The target was a bacterial pyridine nucleotide-disulphide oxidoreductase dimerisation domain-containing protein.

Target sequence: MAYTGLNEVEARRAGFHPVSGFVTVQSRATAYPGASPIHIRLVADRPTGRLLGAQMVGKEGAVGRTNVVAACLHRPTPLEELALMDLCYAPPFSPSWDPLHIAAQECLKKF

Starting nanobody, numbered sequentially along its chain: QVQLQESGGGLVQPGGSLRLSCAASGTSISYRRVGWYRQAPGKERELVASINGYDKPFYAESVEGRFTISRDNVKNTLYLQMNSLKPEDTAMYYCRDFFTDSWGQGTQVTVSS

The predicted pose of the binder on its target:
């Protein structure tokens, strides 16, 4: 339901070498009410690791996390930076591992 | 202070091999994207190979099957094994740490009969 940047098809047409990572994780710590699945796809450029885009679906937290990626796209950002980015952690509102961190790690493994 | 020091360049005949090294200091290159670029006279610097923190490599089409990138986390050193060298591979070769955007000074590779 939320997206930013390029998908794989658009990335290829723009001359990149896309690689995607896809995860389904919980929007907040499972011990708290209202946790729901969030589906995240990240698209990166294989030679440099540059983050190219994201597509996300979920009842909660998809738009906010899509905006984190959108901010990263204002300049070339290696996917490794997203994987290590110091994001806010608050158990009522996020798991101990942010879904974006998990998605970035899974994408890096698919290179 | 991140420092990258390349070595292993030299003059070699076509079909020959060289192994480049890039010793890193002031930071660990474990779990990071690092890579090799090259620049021939009058040309732009181009990516040759990179390796991410999960040891997944990428190679430019011009070198695929001939070059192998690897990393030794104990020695904090990045390598480029270059086989079946061609005159077109003649260039200054640079090591890059993508996380710190740090570059080495380069090592010259010359492939000539």
């Amino acid at each position: 339901m939320a997206y930013t940047g390029l998908n794989e098809v658009e990335a290829r047409r723009a001359g990149f070498h896309p690689v995607s990572g896809f995860v389904t994780v919980q929007s907040r710590a499972t011990a708290y009410p209202g946790a729901s699945p969030i589906h995240i796809r990240l698209v990166a450029d294989r030679p440099t690791g540059r983050l190219l885009g994201a597509q996300m679906v979920g009842k909660e937290g998809a738009v906010g996390r899509t905006n984190v990626v959108a901010a990263c796209l204002h300049r070339p950002t290696p996917l490794e930076e997203l994987a290590l980015m110091d994001l806010c952690y608050a158990p009522p509102f996020s798991p101990s591992w942010d879904p974006l961190h998990i998605a970035a790690q899974e994408c890096l493994k698919k290179f | 202070q991140v420092q990258l020091q390349e070595s292993g360049g030299g003059l070699v005949q076509p079909g020959g091999s060289l192994r480049l090294s890039c010793a890193a200091s002031g930071t660990s290159i474990s779990y990071r994207r690092v890579g090799w670029y090259r620049q021939a006279p009058g040309k732009e610097r181009e990516l040759v190979a990179s390796i991410n923190g999960y040891d997944k490599p990428f190679y430019a089409e011009s070198v695929e099957g001939r070059f192998t990138i690897s990393r030794d986390n104990v020695k904090n050193t990045l390598y480029l094994q270059m086989n079946s060298l061609k005159p077109e591979d003649t260039a200054m070769y640079y090591c890059r740490d993508f996380f710190t955007d740090s570059w080495g000074q380069g090592t010259q590779v010359t492939v000539s009969s």

All structures and binding effects here were predicted by a model rather than measured, so experiments might show something different.

The first trial combined R33→Y, S50→V and Y54→Q, which were predicted to hurt binding badly. In the starting binder, R33 in CDR1 formed a salt bridge with target E80, hydrogen-bonded to the backbone of R46 and T48, and lay against T48, G49 and F111. In CDR2, S50 hydrogen-bonded to the target's P47 backbone, and Y54 rested on its L108 and K109. The variant could not be placed reliably on the target, and no single mutation could be blamed. The start remained the working design.

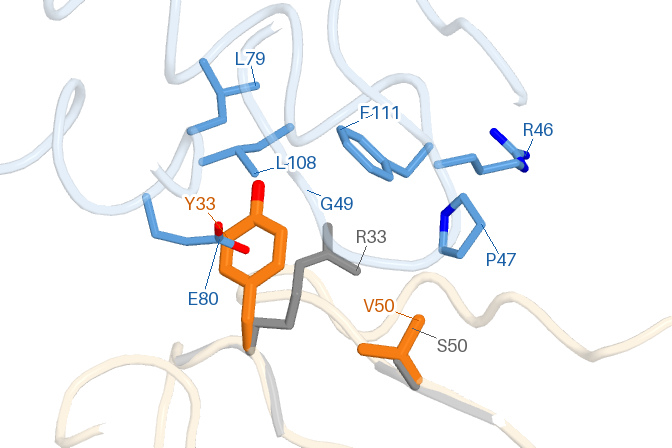
R33→Y and S50→V are overlaid on the earlier pose near target R46, P47 and E80, with old side chains gray, new ones orange and target residues blue. The close-ups each come from a single predicted structure, whose polar contacts are dashed; the text counts only contacts that most of the models share.

Next came S50→K with K56→Q, a large predicted regression from the working design. Binder K56, also in CDR2, had touched target F111, but the variant had no dependable pose. A long, charged lysine may have fitted poorly where a small serine met the target backbone, though K56→Q could also have contributed.

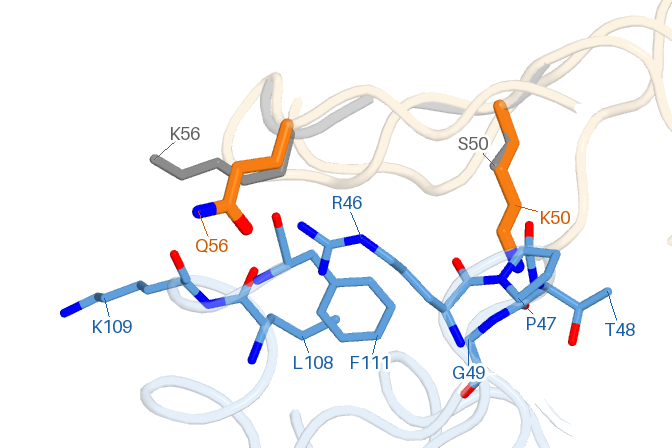
S50→K and K56→Q are overlaid on the earlier pose near target P47, K109 and F111.

The variant with Y31→N and F58→W was predicted to bind more favorably, and it became the working design. Binder position 31 made no lasting contact before or after. In CDR2, W58 lay against target R46 and P47 as phenylalanine had, while binder R33 gained a hydrogen bond to the P47 backbone. The broader indole ring plausibly covered the arginine and proline better, but the two mutations were never separated.

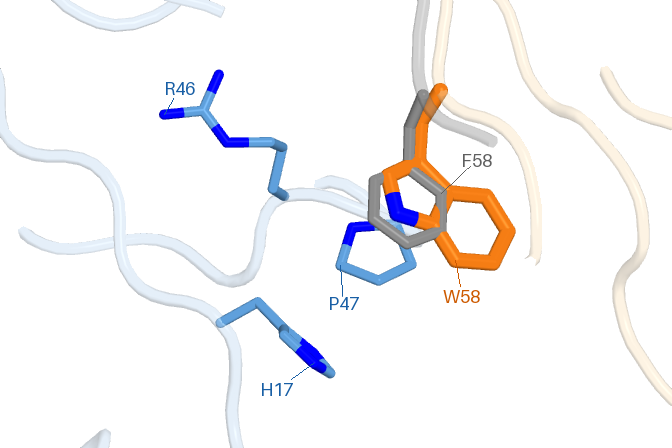
F58→W is shown with target H17, R46 and P47.

Y54→Q was then evaluated alone and was predicted to weaken binding. The tyrosine had spanned Q105, L108 and K109 on a target helix, whereas glutamine only grazed L108. Binder N52 also lost its hydrogen bond to the L108 backbone, and R33 no longer packed against E80. This suggested that the helix needed a nonpolar surface against it, so the tyrosine stayed.

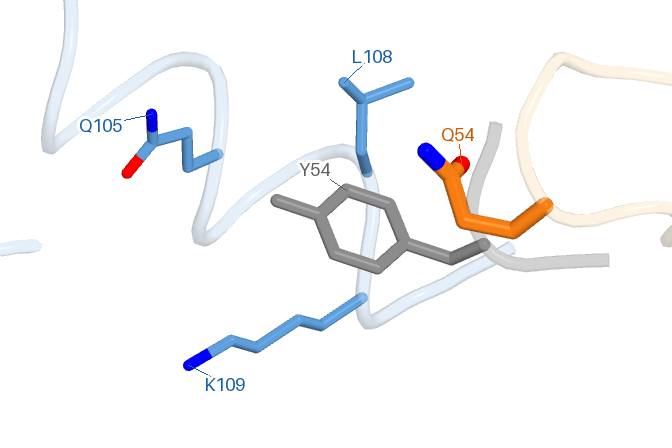
Y54→Q is shown with target Q105, L108 and K109.

The trial of R33→S, V34→A and W58→F gave a steep computed decline, with no trustworthy pose. Binder V34 had no stable contact with the target, and phenylalanine at 58 had worked in the starting design. Suspicion therefore fell mainly on serine at 33, probably too short to reach the target's P47–G49 stretch and E80, although an effect of V34→A on the nanobody's fold remained possible.

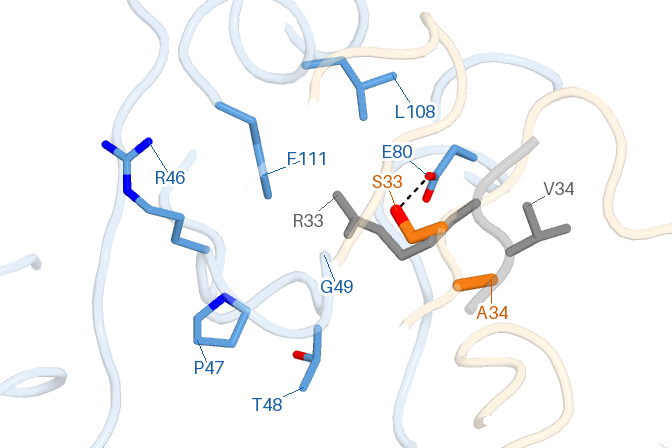
R33→S and V34→A are shown with target P47, T48, G49 and E80.

With R33→I, N52→W and F98→I, the modelled binder bound far less favorably, and its position on the target was uncertain. Binder N52 had both touched target L108 and hydrogen-bonded to its backbone, while F98 in CDR3 had rested on T48. Isoleucine could not make the side-chain hydrogen bonds of R33, and tryptophan was much bulkier than asparagine, so several explanations fitted.

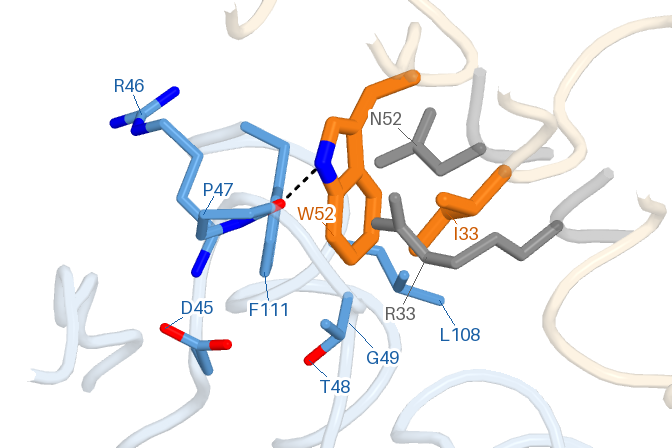
R33→I and N52→W are shown with target T48, G49, L108 and F111.

Y54→I neither helped nor hurt predicted binding. Isoleucine kept the contacts with target L108 and K109 but not Q105. Elsewhere, the backbone of binder G53 gained a hydrogen bond to target E80, and R33 lost its bond to P47. Set beside the glutamine result, this implied that hydrophobic contact mattered more at 54 than an aromatic ring did. The working design kept Y54.

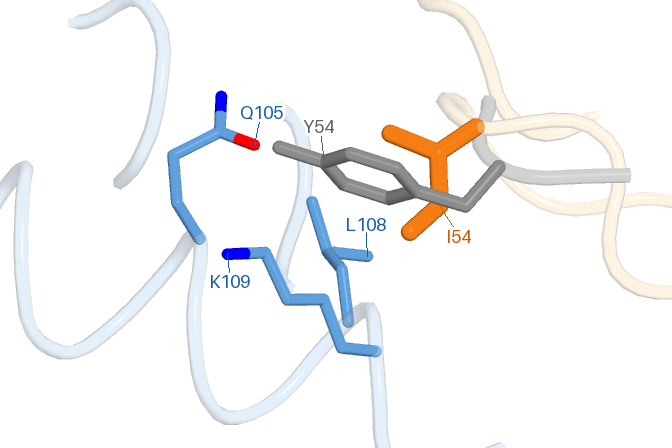
Y54→I is shown with target Q105, L108 and K109.

For N52→I with F99→Y, the prediction was a major step backward, without a credible pose. Isoleucine removed the amide suited to bonding with the target's L108 backbone. Tyrosine added a hydroxyl to the CDR3 ring that had lain against target E81. Either change could have been responsible.

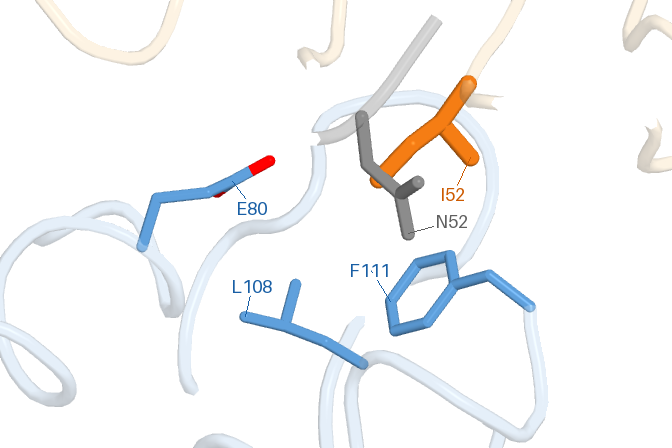
N52→I is shown with target E80, L108 and F111.

The S50→D variant was computed to bind much less favorably and could not be placed with confidence. As a lone mutation, it showed how sensitive this position was. A proline in a chain has no backbone NH, so binder S50 presumably donated its hydrogen bond to the carbonyl of target P47. Aspartate would normally be unable to do that, and would bring a negative charge up to the carbonyl oxygen.

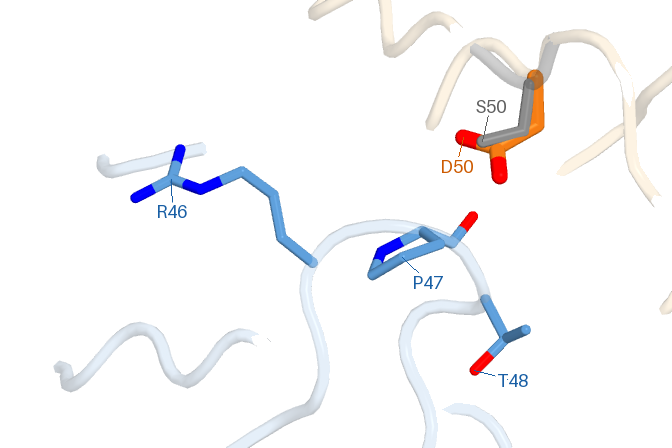
S50→D is overlaid on the earlier pose near target R46, P47 and T48.

F99→G improved predicted binding and was carried forward. The phenylalanine had pressed against target E81, while glycine only brushed P78 and E81. Binder R33 traded its hydrogen bond to the P47 backbone for one to the F111 backbone, and G53 bonded to E80. Binder N52 now packed against target F111, while R33 and K56 ceased to. Removing a bulky ring beside an acidic residue, or making CDR3 more flexible, may have let the binder settle better.

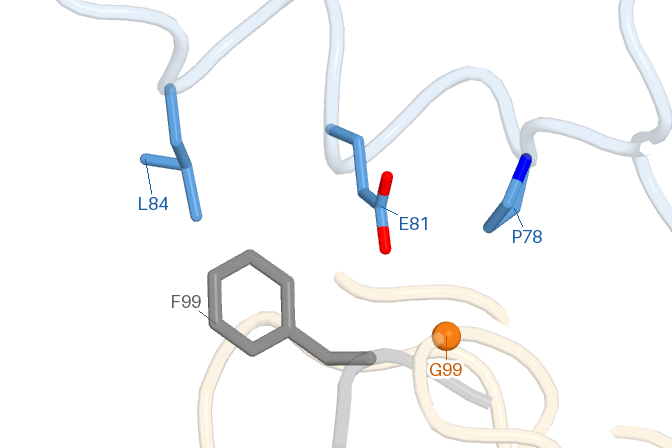
F99→G is shown with target P78, E81 and L84.

N52→T with F98→V marked a sharp predicted regression from the new working design, and no reliable pose emerged. Both side chains became shorter and branched near the backbone. Threonine may have failed to reach target L108 and F111 as asparagine had, and valine offered less surface to T48, but their effects could not be told apart.

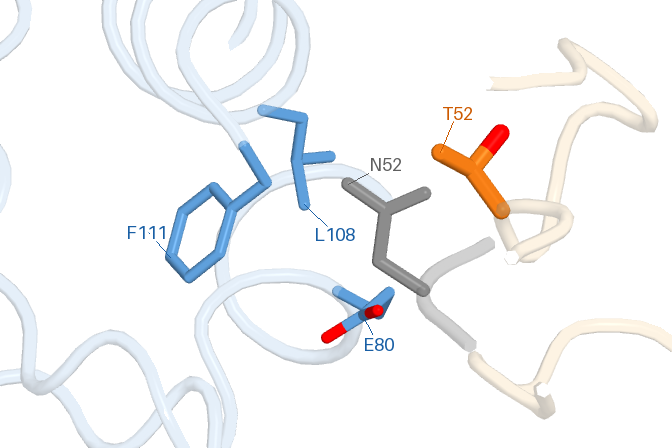
N52→T is shown with target E80, L108 and F111.

The variant carrying N52→Y and G53→N was computed to bind less favorably. Binder Y52 lay against target E80, giving up the contacts with L108 and F111, and N53 did not keep the glycine's backbone bond to E80. Binder Y54 left L108 and K109, and R33 lost its bond to F111. A new hydrogen bond from the K56 backbone to target R46 evidently did not compensate. The larger residues seemed to have pulled CDR2 away from the helix.

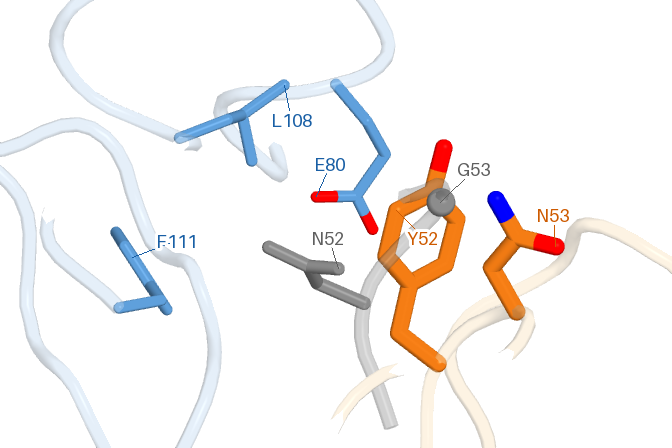
N52→Y and G53→N are shown with target E80, L108 and F111.

Together, S50→T and F98→S hurt predicted binding. Threonine retained a hydroxyl, yet it hardly met target P47 and the hydrogen bond disappeared, while S98 still touched T48. Binder R33 lost its bond to T48 and its packing against E80, and the P57 backbone lost a bond to target R46. On the other side, binder N52, Y54 and K56 gained contacts with target F111, Q105 and K110, respectively. The binder appeared to have shifted toward the helix at the expense of the R46–T48 loop.

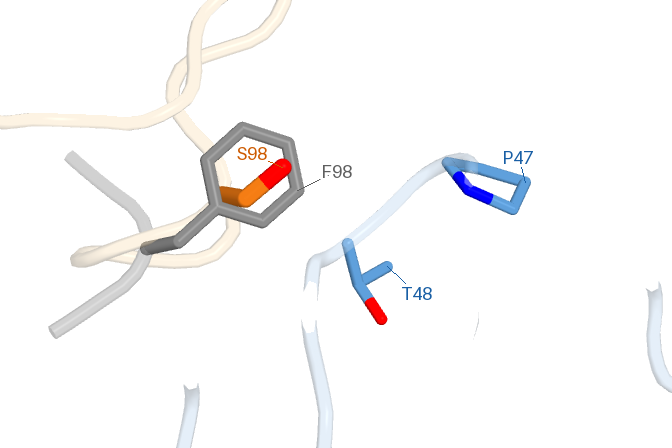
F98→S is shown with target P47 and T48.

R33→S, F98→Y and G99→Y amounted to a large computed setback, leaving no convincing pose. Serine again replaced the arginine that reached target T48, G49, E80 and F111. Binder position 98 gained a hydroxyl near T48, and position 99 regained a ring where removing one had helped. Both the lost reach and the added bulk were plausible causes.

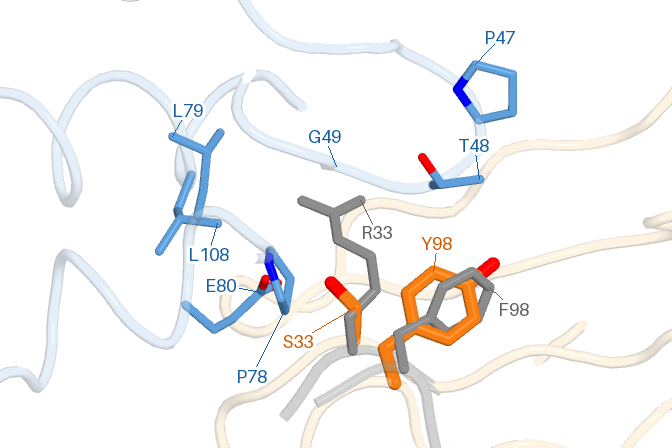
R33→S and F98→Y are overlaid on the earlier pose near target T48, G49 and E80.

The variant with R33→P, G53→P and F98→Y was predicted to bind far less favorably, again with no dependable placement. Proline at 33 could donate no hydrogen bonds, and proline at 53 lacked the backbone NH that had presumably bonded to target E80. Both could also have distorted their loops, and the part played by Y98 was unresolved.

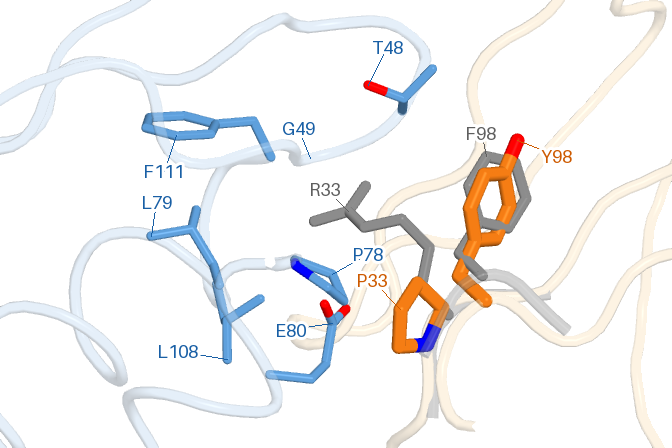
R33→P and F98→Y are overlaid on the earlier pose near target T48, G49 and E80.

R32→H, R33→H and K56→R were evaluated together and helped predicted binding, giving a new working design. Binder position 32 only skimmed target E80 in either form. H33 gave up the salt bridge with E80 and the hydrogen bonds to T48 and F111, but bonded to the backbone of P47 and G49 and still lay against T48 and G49. Being mostly neutral, histidine probably also relieved the repulsion between binder R33 and nearby target R46. K56 had simply touched target K109, whereas R56 also bonded to its backbone and reached F111. Binder Y54 regained contact with Q105.

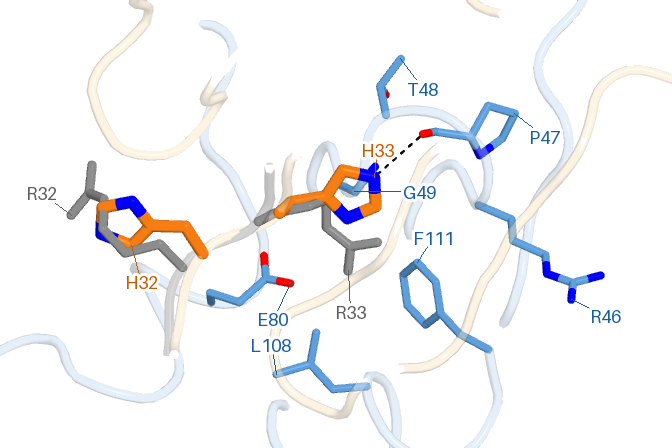
R32→H and R33→H are shown with target R46, P47, G49 and E80.

The reversion R56→K brought essentially no predicted change. Lysine kept the contacts with target K109 and F111 but lost the backbone hydrogen bond, so that bond seemed to add little. The preceding gain therefore probably came from the histidines, with H33 the likelier contributor given its contacts. R56 was retained.

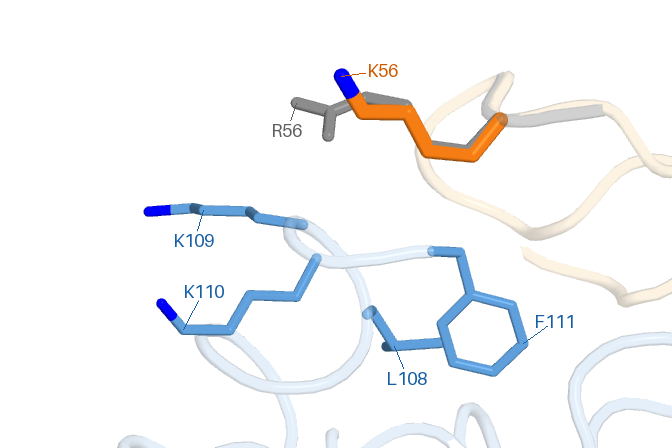
R56→K is shown with target K109, K110 and F111.

The best design overall carried Y31→N, R32→H, R33→H, K56→R, F58→W and F99→G. It was predicted to bind far better than the start, with a confidently modelled interface.

Final sequence: QVQLQESGGGLVQPGGSLRLSCAASGTSISNHHVGWYRQAPGKERELVASINGYDRPWYAESVEGRFTISRDNVKNTLYLQMNSLKPEDTAMYYCRDFGTDSWGQGTQVTVSS

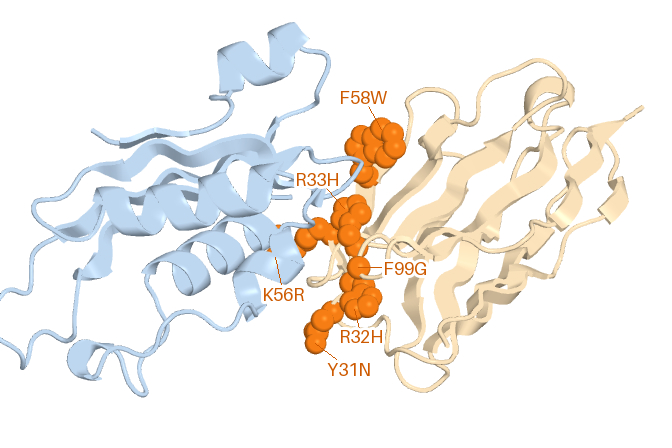
The whole final complex is shown with the target pale blue, the binder pale orange and side chains that differ from the start as orange spheres.

The predictions favored a binder that held both the target's R46–G49 stretch and the Q105–F111 region, largely through hydrogen bonds to the target backbone. On the first surface, they favored a small donor, serine, at binder position 50 and a donor with enough reach at 33, where the best design had histidine and needed no salt bridge to E80. Aromatic residues at 58 and 98 covered target R46, P47 and T48, with framework L47 also against P47. On the second surface, they favored asparagine at binder position 52, a hydrophobic side chain such as tyrosine or isoleucine at 54, and either arginine or lysine at 56. Glycine suited 53, beside target E80, and 99, near E81.

The clearest things to avoid were aspartate at 50, glutamine at 54 and a bulky ring at 99. Other replacements of S50, every replacement of N52, G53 or F98, and serine, proline, isoleucine or tyrosine at 33 also accompanied weaker predicted binding, but only alongside other mutations, which made those warnings less certain.